Target, the transcriptional regulatory protein OmpR from Anatilimnocola aggregata: MTLNVIRLLHVEDDRIQQAWIARQLATMHDYRFETARAASEDEAIRLFIAGSFELVILDFNLTQGNGVNCLSRIRQYDSLVPIIAVSGTATNEIAALLITAGADDYLAKQALDSRILSQSVRNVLTRAQAFQSRFAALRN

Starting nanobody, numbered sequentially along the chain: QVQLQESGGGLVQAGGSLRLSCAASGSIFGLFKVTWYRQAPGKQREWVATMGSGGIKVYASSVEGRFTLSRDNAKNTVYLQMNSLKPEDTAVYYCNLKWVISSYWGQGTQVTVSS

Predicted starting complex, target first:
Amino acid sequence: MTLNVIRLLHVEDDRIQQAWIARQLATMHDYRFETARAASEDEAIRLFIAGSFELVILDFNLTQGNGVNCLSRIRQYDSLVPIIAVSGTATNEIAALLITAGADDYLAKQALDSRILSQSVRNVLTRAQAFQSRFAALRN
Amino acid sequence: QVQLQESGGGLVQAGGSLRLSCAASGSIFGLFKVTWYRQAPGKQREWVATMGSGGIKVYASSVEGRFTLSRDNAKNTVYLQMNSLKPEDTAVYYCNLKWVISSYWGQGTQVTVSS
């Protein structure tokens, strides 16, 4: 059985956080992640337009750009790709904004560890696969 | 079991037109993203144009104004209308279809533009 390859767009301008996320994802042996990294909203959109991704991990707190706007722009191109939003500013208002803009999950950086990240990734991918299977079954 | 069929390539003189098709069949509906690429001999594959799941259209600068995307949802087909073709457009054209977490590629269709 072939391991699942997940093409990930990781939108994060903090190099330390980028490295931490990559290290945690590498411990998920049921997937092989091929990561494209963007440090700004405009870079993320350029990569997303010209590429093909199964997962987006998006930092709300971008130095250049706006995480909610970045999320909304991605949704203009792909209404269904799984998106996990991550924020260092964890308020109910921000969580609501990100979910309303189309994030599939929201994670607070302060509480983020390997288990929480892995659970979120598995949950959003499994839900997406179930959606695909249910949609295909309804049309058959 | 989604199958992706590309068609519409051929030989055309400079200034001419071709319409490429990227048709999806099987258990796929509606909200898919289609990205066109091309690859000339000895060159890397380059991005040409993207049709978003909601219908937004974006083009590479080298083709903007000459190429037009359109979509027929009843046929799950995206078209690439290529006008004012130049010898530099000669390449194998590929479409990639992204639906949720699945990705599909066609076999490619050759476009040859003679001067």

Every structure and outcome here was computed, and none comes from a binding measurement.

## Variant 1: position 102

Threonine in place of Ser102, in the binder's CDR3, was predicted to be harmful. Both residues hydrogen-bonded to the target's Gln132 through backbone and side chain. Elsewhere, the binder's Asn96 and Lys98 lost contact with the target's Ser52, and its Ser53 lost a bond to the backbone of the target's Tyr77. Threonine's extra methyl group may have nudged the loop out of position. The starting nanobody remained the working design.

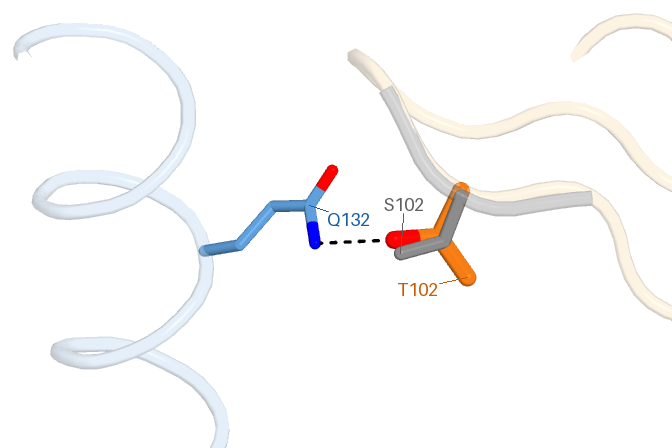
Threonine in place of Ser102 beside Gln132, with the old side chain gray, the new one orange and the target's residues blue. These views use one predicted model apiece and draw its polar contacts as dashes; some don't hold up in repeat predictions, and the text doesn't count them.

## Variant 2: position 54

With serine in place of Gly54, in CDR2, computed binding went up. Glycine had only grazed Gln76, on a target helix. Serine rested against that residue and hydrogen-bonded to its backbone through both its own backbone and its hydroxyl. A small polar side chain probably suited the exposed main chain there. The edit was carried forward.

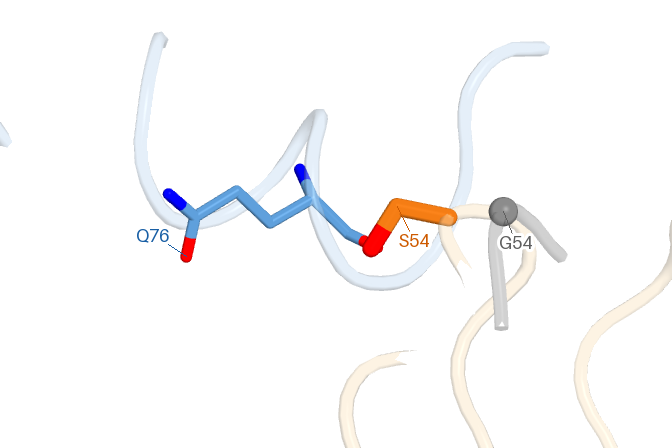
Serine in place of Gly54, with the target's Gln76.

## Variant 3: position 28

Phenylalanine in place of Ile28, in CDR1, outperformed the working design in silico. Isoleucine had brushed the target's Arg139, and phenylalanine made no lasting contact with the target, so the contacts did not explain the gain. The edit joined Ser54 in the working design.

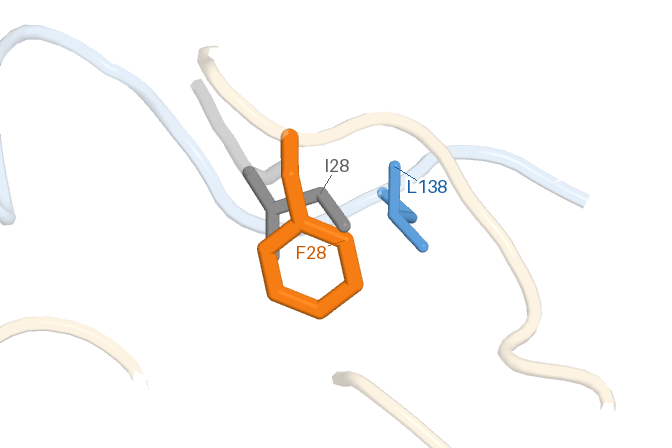
Phenylalanine in place of Ile28, with the target's Leu138.

## Variant 4: position 29

Isoleucine in place of Phe29, also in CDR1, brought a predicted loss. The ring had lain against the target's Phe131 and Phe135, on the same face of a helix. Isoleucine kept no stable hold on the target, although the binder's Lys33 picked up contact with the target's Ile49. This aromatic patch seemed to need the reach and flat face of a ring, so Phe29 stayed.

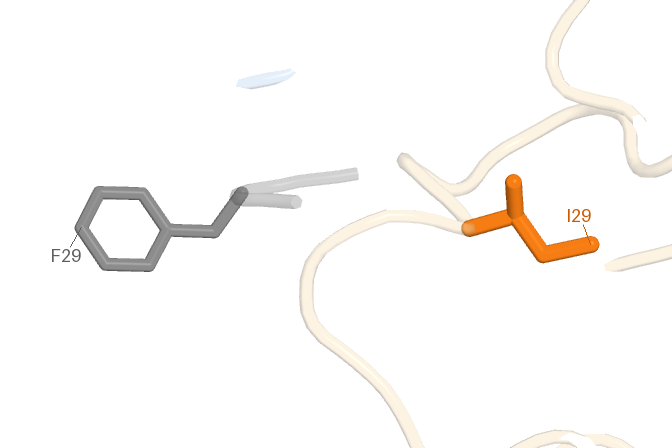
Isoleucine in place of Phe29, with the old binder laid onto the new pose and no target residue near enough to draw.

## Variant 5: position 102

Alanine in place of Ser102 was predicted to be harmless, though no improvement. It gave up the side-chain hydrogen bond to the target's Gln132 and kept the backbone one. Since threonine had kept the hydroxyl and fared worse, small size appeared to matter more here than that polar group. The working design retained serine.

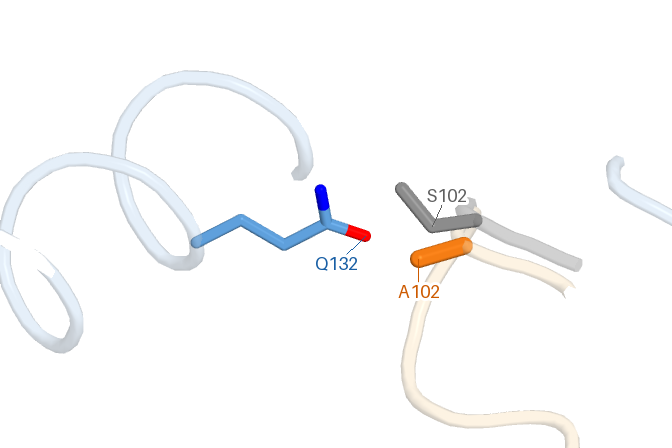
Alanine in place of Ser102, with the target's Gln132.

## Variant 6: position 99

Serine in place of Trp99, in CDR3, made the nanobody much less likely to bind, by the model. Tryptophan had covered the target's Gln132 and Phe135, whereas serine offered only a hydrogen bond to Gln132. The binder's Phe32 came against the target's Leu80 and Phe135, the binder's Lys98 switched its salt bridge from Glu54 to Asp78, and its Lys33 left the side of Phe48. Removing the large ring probably opened a gap that the interface rearranged to fill. The edit was dropped.

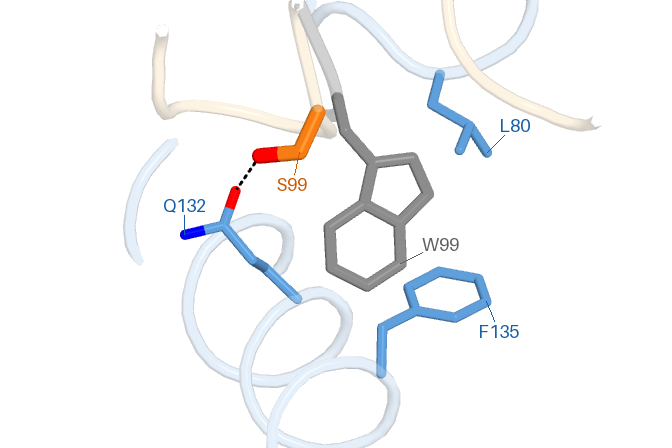
Serine in place of Trp99, with the target's Leu80, Gln132 and Phe135.

## Variant 7: position 98

Arginine in place of Lys98, in CDR3, left computed binding about level. Like lysine, it formed a salt bridge with the target's Glu54 and a hydrogen bond to the backbone of the target's Phe53. It added a bond to Ser52 on the same loop, but no longer leaned on Phe53 and brought its positive charge near the target's Arg7. These effects may have cancelled, and lysine was kept.

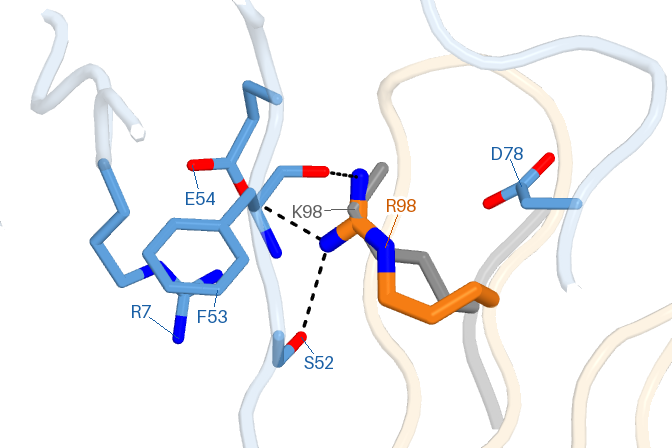
Arginine in place of Lys98, with the target's Arg7, Ser52, Phe53, Glu54 and Asp78.

## Variant 8: position 102

Tyrosine in place of Ser102 caused a large predicted loss. It reached the target's Met1 and Leu3 and hydrogen-bonded to Gln129, but merely lay against Gln132, where serine had made hydrogen bonds. The binder's Tyr104 bonded to Gln132 instead, while its Lys98, Val100 and Ile101 lost contact with the target's Ser52, Leu80 and Glu54, respectively. Together with the threonine and alanine variants, this suggested that added bulk here unseats CDR3. Serine stayed.

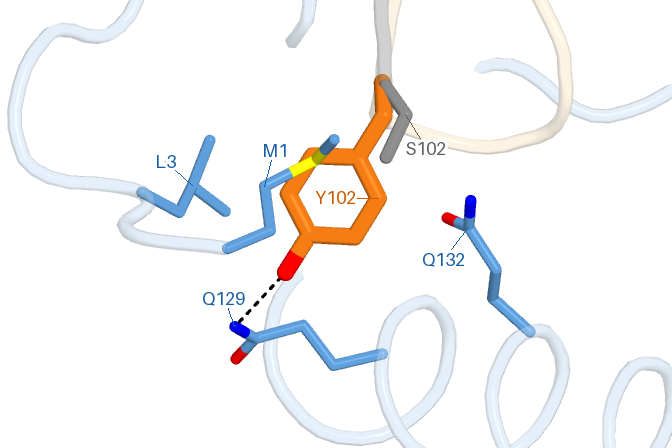
Tyrosine in place of Ser102, with the target's Met1, Leu3, Gln129 and Gln132.

## Variant 9: position 50

With alanine in place of Thr50, in CDR2, computed binding fell sharply. Threonine had hydrogen-bonded to the backbone of the target's Ile49, which alanine's side chain cannot do. The model could not place this variant on the target with confidence, so its contacts could not be interpreted. The missing hydroxyl was a plausible cause, and the edit was discarded.

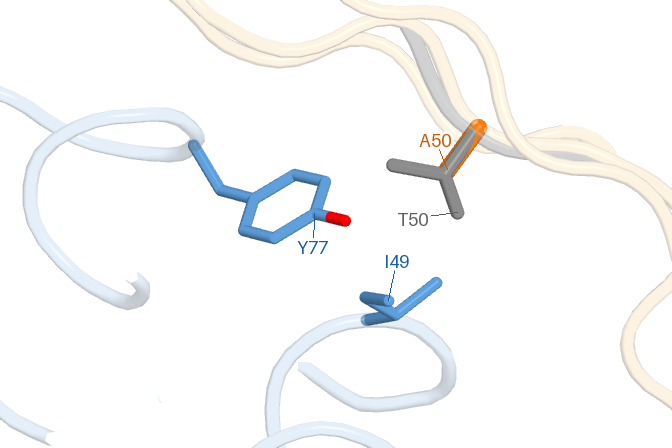
Alanine in place of Thr50, with the target's Ile49 and Tyr77.

## Variant 10: position 96

Aspartate in place of Asn96, in CDR3, was predicted to be neutral. A marginal contact with the target's Ser52 became a hydrogen bond, while the binder's Ser53 lost its bond to the backbone of the target's Asp78. The new negative charge seemed to be tolerated without net benefit, and the working design kept asparagine.

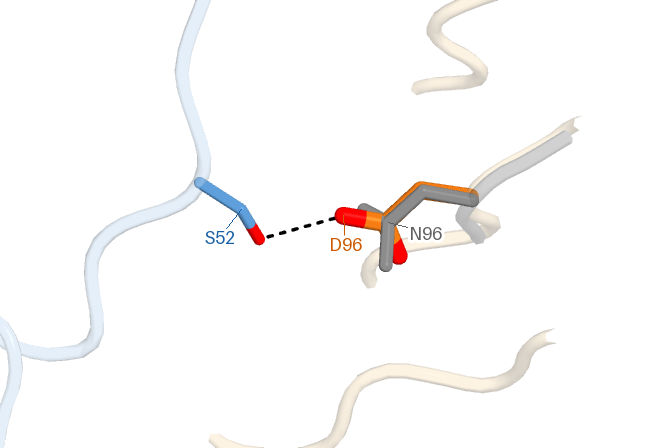
Aspartate in place of Asn96, with the target's Ser52.

## Variant 11: position 27

Arginine in place of Ser27, in CDR1, performed much like the working design in silico. Serine had only skimmed the target's Arg139, and the longer side chain lay against it. Any benefit from that extra surface may have been offset by bringing like charges together. The edit was not taken forward.

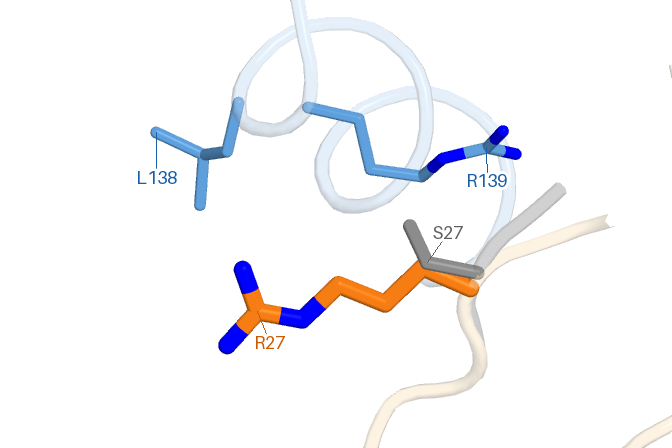
Arginine in place of Ser27, with the target's Leu138 and Arg139.

## Variant 12: position 58

Serine in place of Val58, in CDR2, was predicted to be helpful. It preserved valine's contacts with the target's Ile49 and Tyr77 and added a hydrogen bond to Tyr77. The binder's Thr50 also settled against that tyrosine, although its Ser103 lost a bond to the target's Ser52. A smaller, polar residue probably suited the tyrosine's hydroxyl and allowed a closer fit. Ser58 joined Phe28 and Ser54 in the working design.

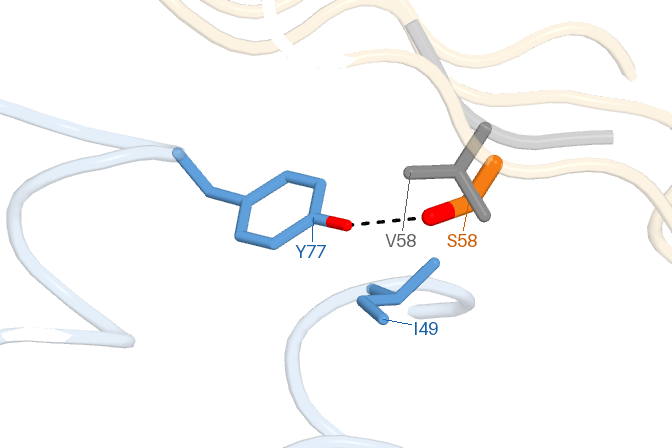
Serine in place of Val58, with the target's Ile49 and Tyr77.

## Variant 13: position 50

Glycine in place of Thr50 underperformed badly in silico. Threonine had bonded to the backbone of the target's Ile49 and nestled against Ile49 and Tyr77, while glycine hardly reached Tyr77. The binder's Lys33 and Met51 made new contacts with that tyrosine, but its Ser53 and Ser54 lost backbone partners at Asp78 and Gln76. Alongside the alanine result, this suggested that threonine anchors CDR2, through its hydroxyl, its shape or both. Thr50 was retained.

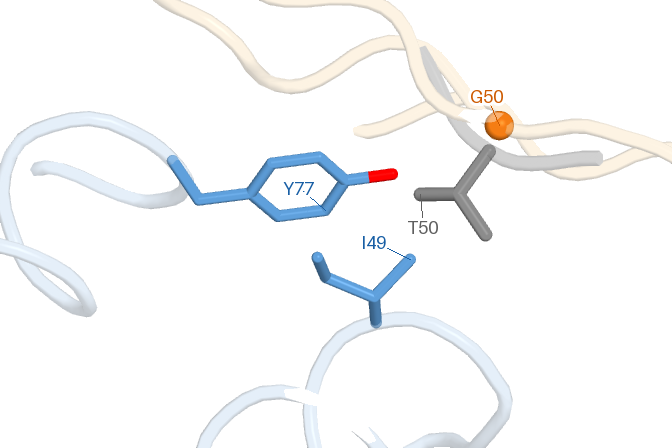
Glycine in place of Thr50, with the target's Ile49 and Tyr77.

## Variant 14: position 99

Phenylalanine in place of Trp99 produced neither a predicted gain nor a loss. It met the same target residues, Leu80, Gln132 and Phe135. The binder's Phe28 gained contact with Phe135 and Arg139, and its Leu31 with Phe135, while its Ile101 drew away from Ala128 and its Ser53 lost the bond to Asp78. Given the serine result, the position appeared to need a large hydrophobic side chain, with either ring sufficient. Tryptophan stayed.

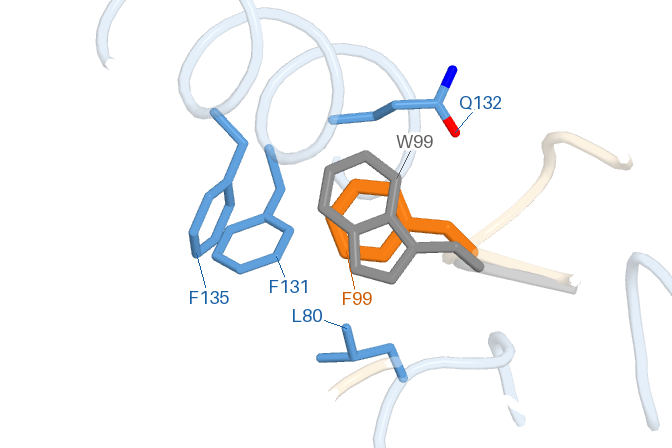
Phenylalanine in place of Trp99, with the target's Leu80, Phe131, Gln132 and Phe135.

## Variant 15: position 103

Alanine in place of Ser103, in CDR3, made little difference to computed binding. Serine had only fleeting contact with the target's Arg7, Ser52 and Glu54, and alanine was similarly distant from Arg7 and Ser52. The hydroxyl apparently contributed little by this stage, and the working design was left unchanged.

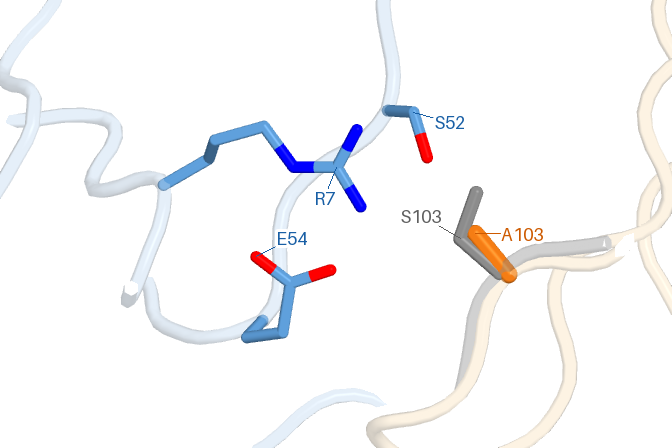
Alanine in place of Ser103, with the target's Arg7, Ser52 and Glu54.

## The final design and what the predictions favor

The best design was variant 12, carrying phenylalanine in place of Ile28, serine in place of Gly54 and serine in place of Val58. It far outperformed the starting nanobody in silico, and its interface was modelled with confidence.

Final sequence: QVQLQESGGGLVQAGGSLRLSCAASGSFFGLFKVTWYRQAPGKQREWVATMGSSGIKSYASSVEGRFTLSRDNAKNTVYLQMNSLKPEDTAVYYCNLKWVISSYWGQGTQVTVSS

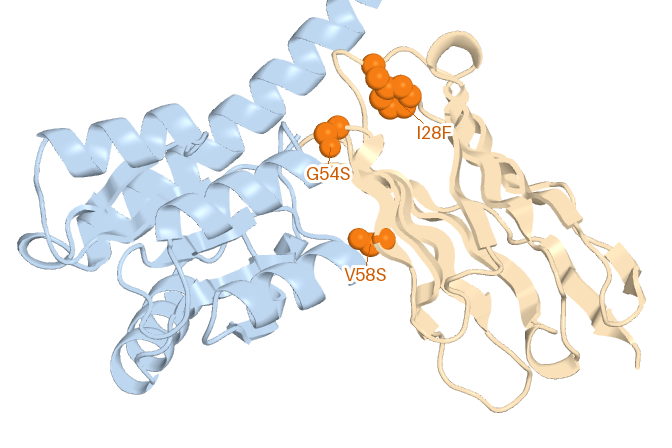
The whole final complex, with the target pale blue, the binder pale orange and the side chains that differ from the start as orange spheres.

Around the target's Ile49, Gln76 and Tyr77, the predictions favor compact hydroxyl-bearing residues in CDR2: Thr50 and Ser54 to bond with exposed backbone, and Ser58 to meet the tyrosine. The binder's Lys33, Tyr37, Trp47 and Ser53 also held this region, but were never varied.

Against the target's Leu80, Phe131 and Phe135, the predictions favor aromatic rings: phenylalanine at binder position 29 and tryptophan or phenylalanine at 99, with the unvaried Val100 and Ile101 extending the hydrophobic surface. Phe28 was also favored, for reasons the contacts did not reveal. Lysine or arginine at 98 paired with the target's Glu54, and serine or alanine at 102 preserved the backbone bond to Gln132. The edits tried at 27, 96 and 103 mattered little.

The predictions argue against trimming Thr50, replacing the ring at 29 or 99 with a smaller non-aromatic side chain, and adding bulk at 102, even when that bulk makes new contacts of its own.